Designing a nanobody against the phosphocarrier protein HPr

The target is HPr, a small bacterial protein that relays phosphoryl groups during sugar uptake. The site considered here lies mainly on its beta strands, together with nearby loops and a little of one helix.

Target sequence: MVKKLVKVNLKTGLHARPAALFVQEANKFSCDISIEKDEKVVNAKSIMGIMSLAINSGSEIYIITDGVDEEQAAERLAELVSQED

The binder is a 124-residue nanobody (VHH), which initially has no reliable predicted placement on HPr.

Starting sequence: QVQLQESGGGLVQAGGSLRLSCTTSGFPFSVYDISWFRQAPGEEREFVGAISAEDGSTDYADSVKGRFTISRDNAKNTFYLQMNSLKTEDTAVYYCAKIRQNGDYSDVSGVSYWGQGTQVTVSS

Structure prediction before any mutation:
């Protein structure tokens, strides 16, 4: 299991199109993936889950992965949200 | 490290009650379904019941419906199996199980992690 702290640097945070892209990327991995923000945890493979966290730019979140490709998933998803667009 | 620890098993007379506990750690408690399975000697593990992470709804095998109740305590990361009106047919090792995302909570193939099990013995 990997639990990785990351700052969201996307200008719009994880709303709408960025959230959809994040979920699409998360679904490419076979491991279980969750996001934690402010002690609330959601399924990262669910667009409804991600949207419910209202993740704005500058937020700190945990990416939590568990499975055979957990390290690759954590690295890729952290990279996706930490880049500036 | 993902851990599931069952406790509360023992010997009880038919018609009696037991409450099993499953204490969990090392995973986000609130986003996974948890199931109880049991295994009698010489049998395969069979589904007993489950509690949904999404809305806390429960589902039970027909053989235990109306007698067994699953609940959870989010503050303690603990799930419970209350077993009432126990029958000798309920004698088994009882396992709590973490169900993977999109896994079938009623089937062993949906399980990502097992507890060590706790023995329940119902005497007539």

All structures and changes in binding described here are computed, not measured. Residues are numbered sequentially along each chain, without an antibody numbering scheme. CDR1, CDR2 and CDR3 are the nanobody's binding loops, and "the parent" is the best design so far.

1. Q: Is binding to HPr diminished in the variant with Y to K at position 32, R to Y at position 100 and Q to K at position 101? A: Yes, predicted binding is diminished. The substitutions rearrange positive charge and aromatic bulk across CDR1 (position 32) and CDR3 (positions 100 and 101). Neither design can be placed reliably on the target, so contacts cannot explain the loss, and no single substitution can be blamed. The starting design remains the parent.

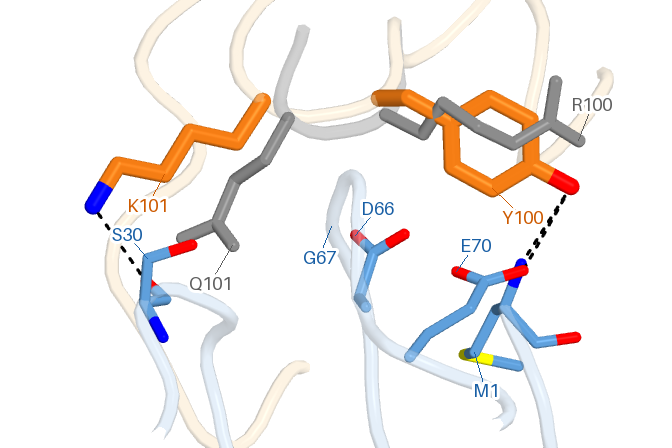
Q to K at position 101 and R to Y at position 100, with the old binder laid onto the new pose, show old side chains in gray, new ones in orange and target M1, S30, D66, G67 and E70 in blue. In every panel, a dashed line is a polar contact in that particular model; a bond that most other predictions lack is treated as absent in the text.

2. Q: Will the target be bound less tightly after Y to R at position 32? A: No, it is predicted to be bound more tightly. The nanobody now takes up a credible position on HPr, although its new CDR1 arginine makes no lasting contact there. A positive charge may suit the neighbourhood of the target's acidic D32, but that is only an inference. This variant becomes the parent.

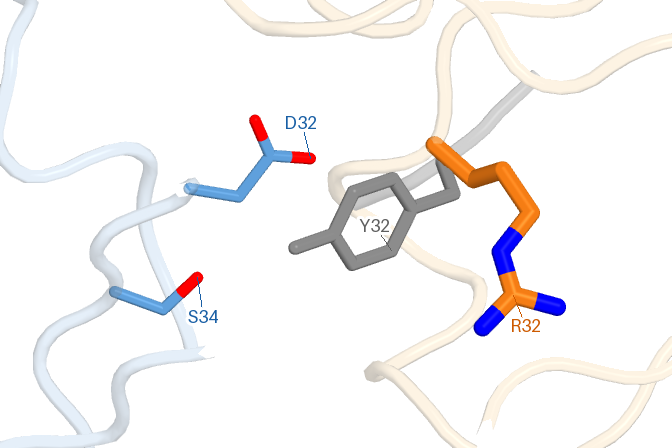
Y to R at binder position 32 is shown with target D32 and S34.

3. Q: I'm curious: does P to I at position 28 leave the target bound more firmly than the parent does? A: No, far less firmly in the prediction. The parent's P28, in CDR1, rests against the hydrophobic V41 and I64 of the target, whereas the variant has no dependable binding mode. Isoleucine is also hydrophobic, which suggests that proline's compact ring or its restraint of the backbone is what matters. P28 stays.

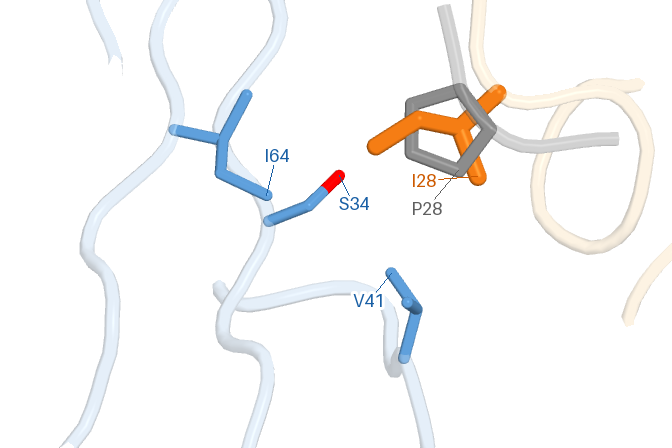
P to I at position 28 is shown with target S34, V41 and I64.

4. Q: Is binding diminished in the variant with P to F at position 28? A: Yes, computed binding is greatly diminished. Proline's fit against target V41 and I64 gives way to an uncertain placement of the whole nanobody. Phenylalanine offers more nonpolar surface, but it may be too large for this spot and may leave CDR1 more flexible. The parent is kept.

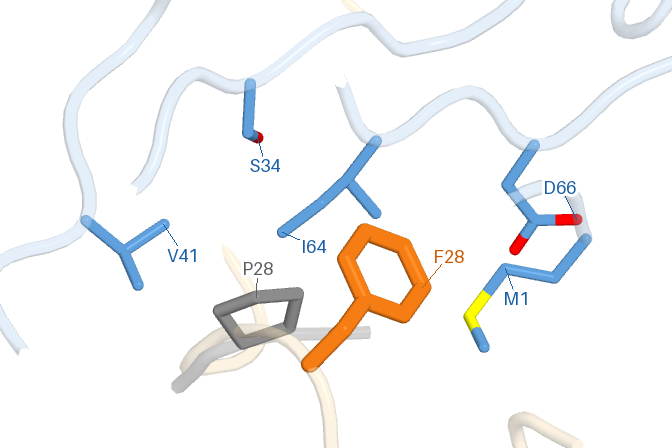
P to F at position 28 is shown with target M1, S34, V41, I64 and D66.

5. Q: Will the target be bound less tightly after P to L at position 28? A: Yes, it is expected to be bound less tightly. With leucine replacing the proline that meets target V41 and I64, the complex is again poorly defined. Since isoleucine, phenylalanine and leucine all lose ground, hydrophobicity alone seems insufficient here, and proline is retained.

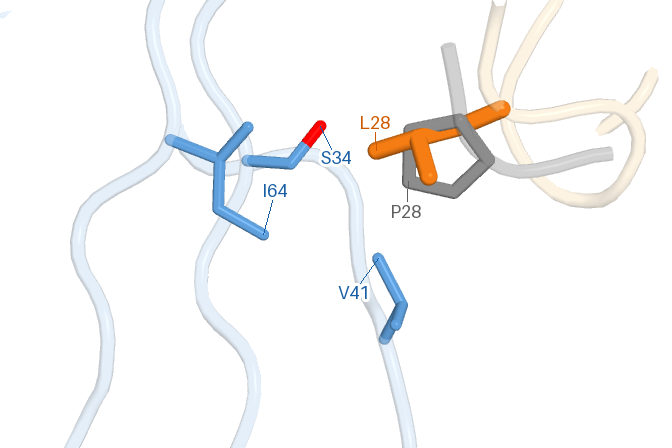
P to L at position 28 is shown with target S34, V41 and I64.

6. Q: I'd appreciate your insight: is the target held more firmly with E to N at position 54, I to L at position 99 and Y to H at position 113? A: No, the modelled hold is far weaker. In the parent, E54 of CDR2 grazes target S46 and M48, while in CDR3, I99 brushes target D32 and Y113 hydrogen-bonds to target D66. The variant cannot be positioned with confidence. The shorter histidine might fail to reach D66, but the three effects cannot be separated. None of the substitutions is kept.

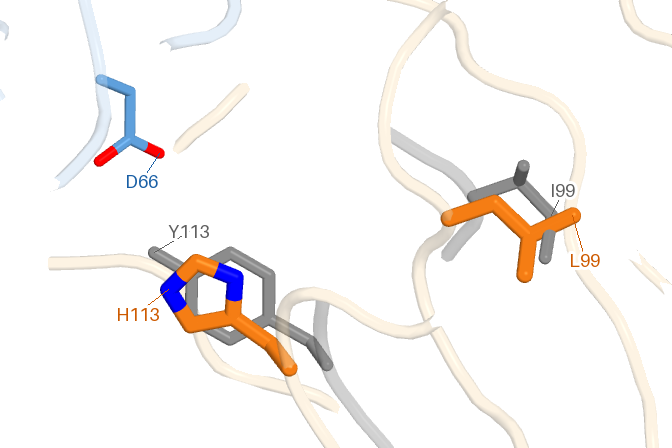
Y to H at position 113 and I to L at position 99 are shown with target D66.

7. Q: Is binding diminished in the variant with F to N at position 27? A: Yes, predicted binding falls sharply. The parent's F27, in CDR1, lies against target D32 and D66, and with asparagine no trustworthy arrangement emerges. A small polar amide probably cannot supply the nonpolar bulk that the ring lends to the interface or to its own loop. F27 stays.

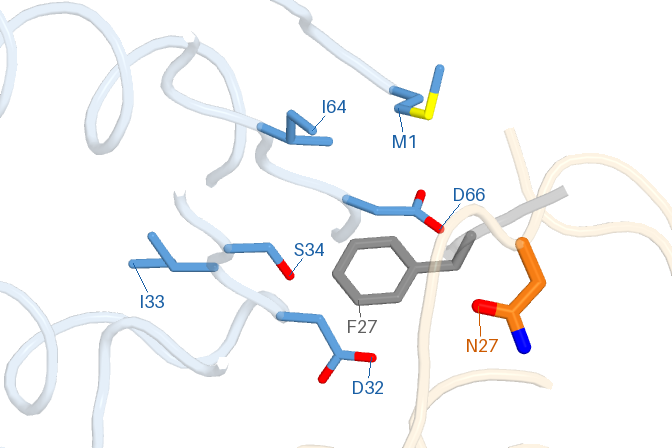
F to N at binder position 27 is shown with target M1, D32, I33, S34, I64 and D66.

8. Q: Will the target be bound less tightly after E to L at position 54? A: Yes, less tightly, as modelled. The parent's glutamate only skims target S46 and M48, yet the leucine variant has no clear position on HPr. Although leucine might seem a natural partner for methionine, no such pairing is established, and the faint original contacts do not explain the loss. The parent stands.

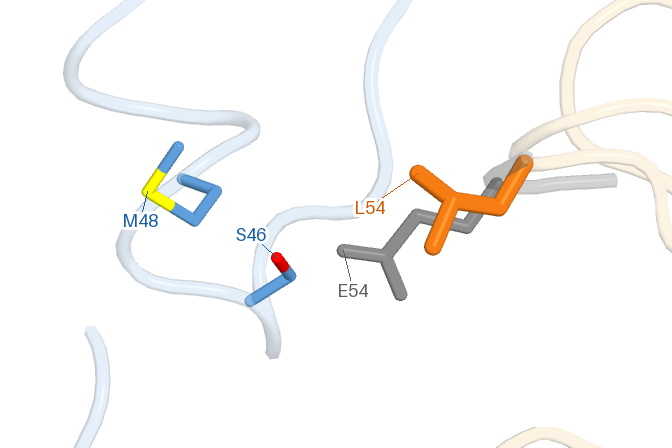
E to L at position 54 is shown with target S46 and M48.

9. Q: I wonder, does V to W at position 31 leave the target bound more firmly? A: No, it is predicted to be bound far less firmly. V31 of CDR1 nestles against target V41 and V42, a match of small hydrophobic residues. With tryptophan the placement becomes unreliable, plausibly because its double ring is too large for that close fit. V31 is retained.

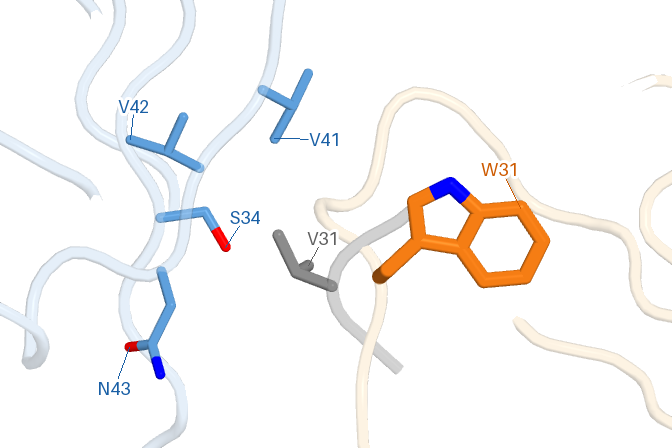
V to W at position 31 is shown with target S34, V41, V42 and N43.

10. Q: Is binding diminished in the variant with Q to W at position 101? A: Yes, computed binding is much diminished. In the parent, Q101 of CDR3 hydrogen-bonds through its backbone to target D32, and also bonds to target N43 and the backbone of target I33. It packs against all of these and target K45. The variant lacks a convincing binding mode. Glutamine's slender amide can both donate and accept hydrogen bonds, a role that bulky tryptophan probably cannot fill. Q101 stays.

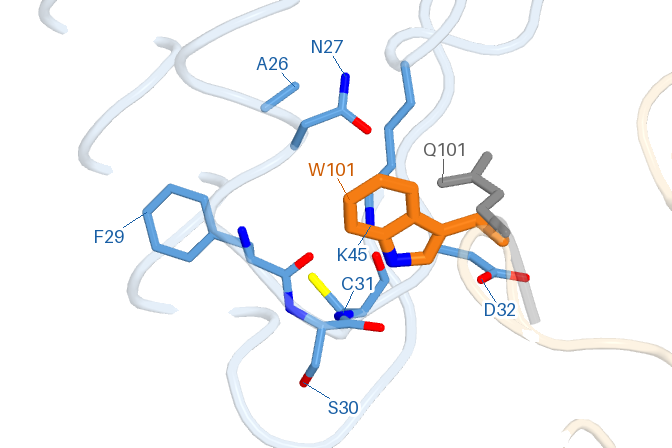
Q to W at position 101, with the variant laid onto the parent's pose, is shown with target A26, N27, F29, S30, C31, D32 and K45.

11. Q: Will the target be bound less tightly after E to M at position 54? A: Yes, it is expected to be bound far less tightly. Glutamate's glancing contact with target S46 and M48 gives way to an ill-defined complex. Taken with leucine, this suggests that sizeable hydrophobic side chains are unwelcome at this CDR2 position, though the contacts do not reveal why. The parent is unchanged.

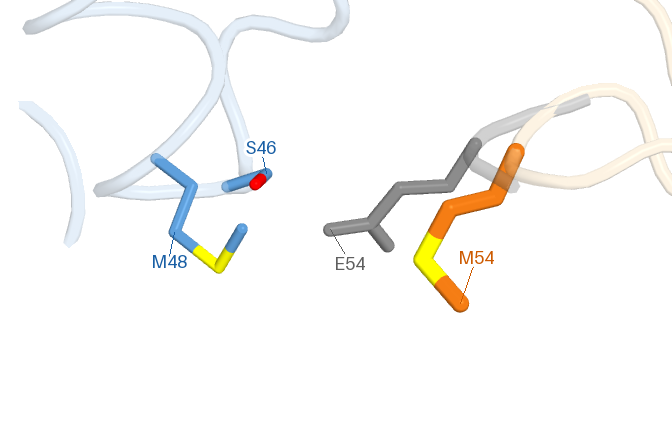
E to M at position 54 is shown with target S46 and M48.

12. Q: I'm curious: does F to M at position 27 give a firmer hold on the target than the parent has? A: No, the predicted hold is about as firm. Phenylalanine's packing against target D32 and D66 is replaced by a light touch on target M1. Because methionine is tolerated and asparagine is not, nonpolar bulk may matter more here than those particular contacts. With no clear gain, the parent keeps F27.

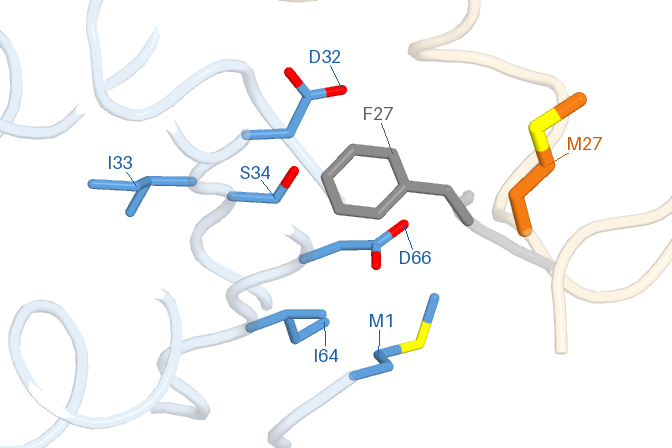
F to M at binder position 27 is shown with target M1, D32, I33, S34, I64 and D66.

13. Q: Is binding diminished in the variant with R to F at position 32, S to G at position 52 and D to S at position 107? A: No, predicted binding is enhanced. Where the binder's R32 has no stable contact, F32 lies against target D32. Positions 52 in CDR2 and 107 in CDR3 have no consistent target partner before or after. Elsewhere, binder Q101 stops packing against target N43, and binder N102 loses a hydrogen bond to target N27. The new ring contact may help offset those losses, but the gain belongs to the three substitutions together, and all pass into the new parent.

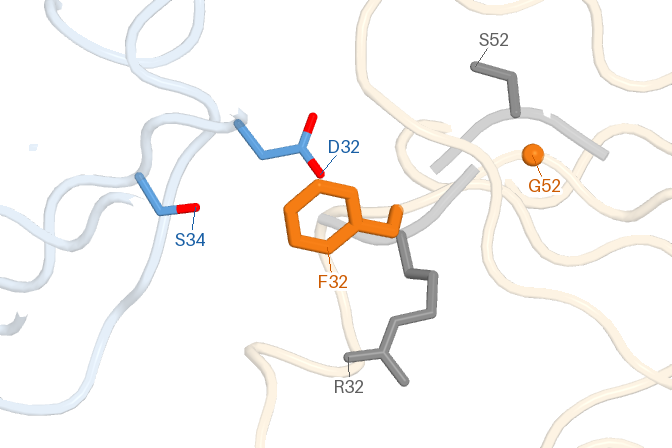
R to F at binder position 32 and S to G at position 52 are shown with target D32 and S34.

14. Q: Will the target be bound less tightly after I to M at position 34? A: No, far more tightly, according to the prediction. Neither side chain at this CDR1 position keeps contact with HPr, so direct contacts do not explain the gain. This position usually faces a nanobody's core, where a flexible methionine might adjust how the loops sit. Binder Q101 does pack against target N43 again in this variant, which becomes the parent.

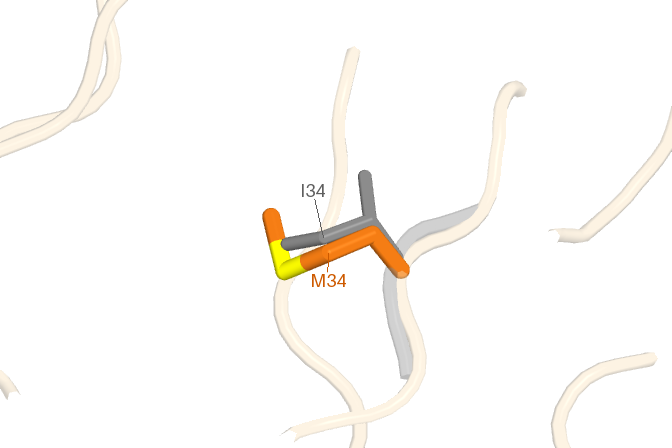
I to M at binder position 34 is shown, with no target residue near enough to be drawn.

15. Q: Could you tell me whether Y to R at position 113 leaves the target bound more firmly? A: It is bound less firmly in the model. Y113 of CDR3 both hydrogen-bonds to target D66 and packs against it, whereas arginine forms a salt bridge with the same residue. The charge pair apparently does not repay the loss of the ring's packing, perhaps because surface salt bridges compete with water. Y113 stays.

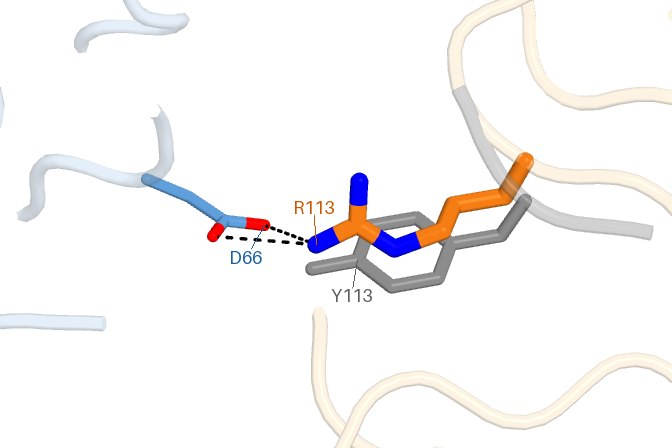
Y to R at position 113 is shown with target D66.

16. Q: Is binding diminished in the variant with F to Y at position 32? A: Yes, computed binding is greatly diminished. Tyrosine preserves the packing against target D32 and adds a hydrogen bond to it, but binder Q101 loses its packing against target I33 and K45. Accommodating the extra hydroxyl may shift the interface, gaining a local bond at the expense of a better fit nearby. The parent keeps F32.

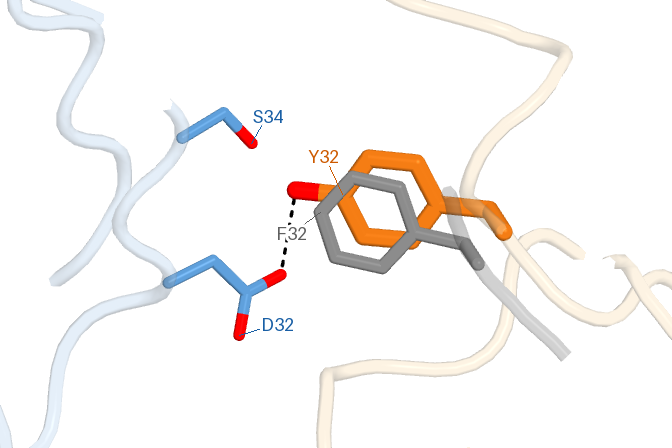
F to Y at binder position 32 is shown with target D32 and S34.

17. Q: Will the target be bound less tightly after E to A at position 54? A: No, it is predicted to be bound about equally tightly. Glutamate in this parent just brushes target S46, and alanine makes no persistent contact. The negative charge therefore seems dispensable, and the losses with leucine and methionine, though seen in an earlier parent, more likely reflect their hydrophobic bulk. The substitution is not carried forward.

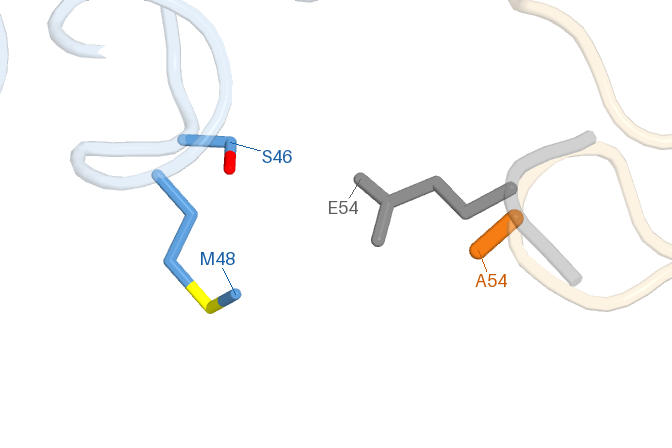
E to A at position 54 is shown with target S46 and M48.

The best design overall is variant 14, which has a confidently modelled interface and far better predicted binding than the start. It carries Y to F at position 32, I to M at position 34, S to G at position 52 and D to S at position 107.

Final sequence: QVQLQESGGGLVQAGGSLRLSCTTSGFPFSVFDMSWFRQAPGEEREFVGAIGAEDGSTDYADSVKGRFTISRDNAKNTFYLQMNSLKTEDTAVYYCAKIRQNGDYSSVSGVSYWGQGTQVTVSS

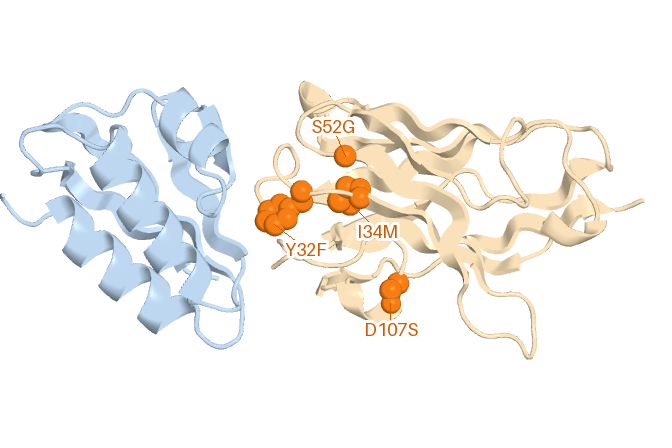
The whole final complex shows HPr in pale blue and the nanobody in pale orange, with side chains that differ from the start as orange spheres.

The predictions favor a binder that meets the strands of HPr with CDR1 and CDR3. Target D32 is central, forming a salt bridge with binder K98, packing against binder F32 and hydrogen-bonding to the backbone of binder Q101. That glutamine also engages target I33, N43 and K45, while tyrosine at binder position 113 offers target D66 both packing and a hydrogen bond. Compact nonpolar residues suit the hydrophobic patch, with binder P28 against target V41 and binder V31 against target V41 and V42. Methionine is strongly favored at binder position 34, apparently indirectly, and position 27 accepts a sizeable nonpolar residue, either phenylalanine or methionine. Binder G52 and S107 are supported only as part of a combined change.

On the binder, the predictions argue against exchanging P28 for larger hydrophobic residues, and against tryptophan at 31 or 101, asparagine at 27, and leucine or methionine at 54. They also disfavor tyrosine at 32 and arginine at 113, where a new polar interaction comes at the cost of existing packing.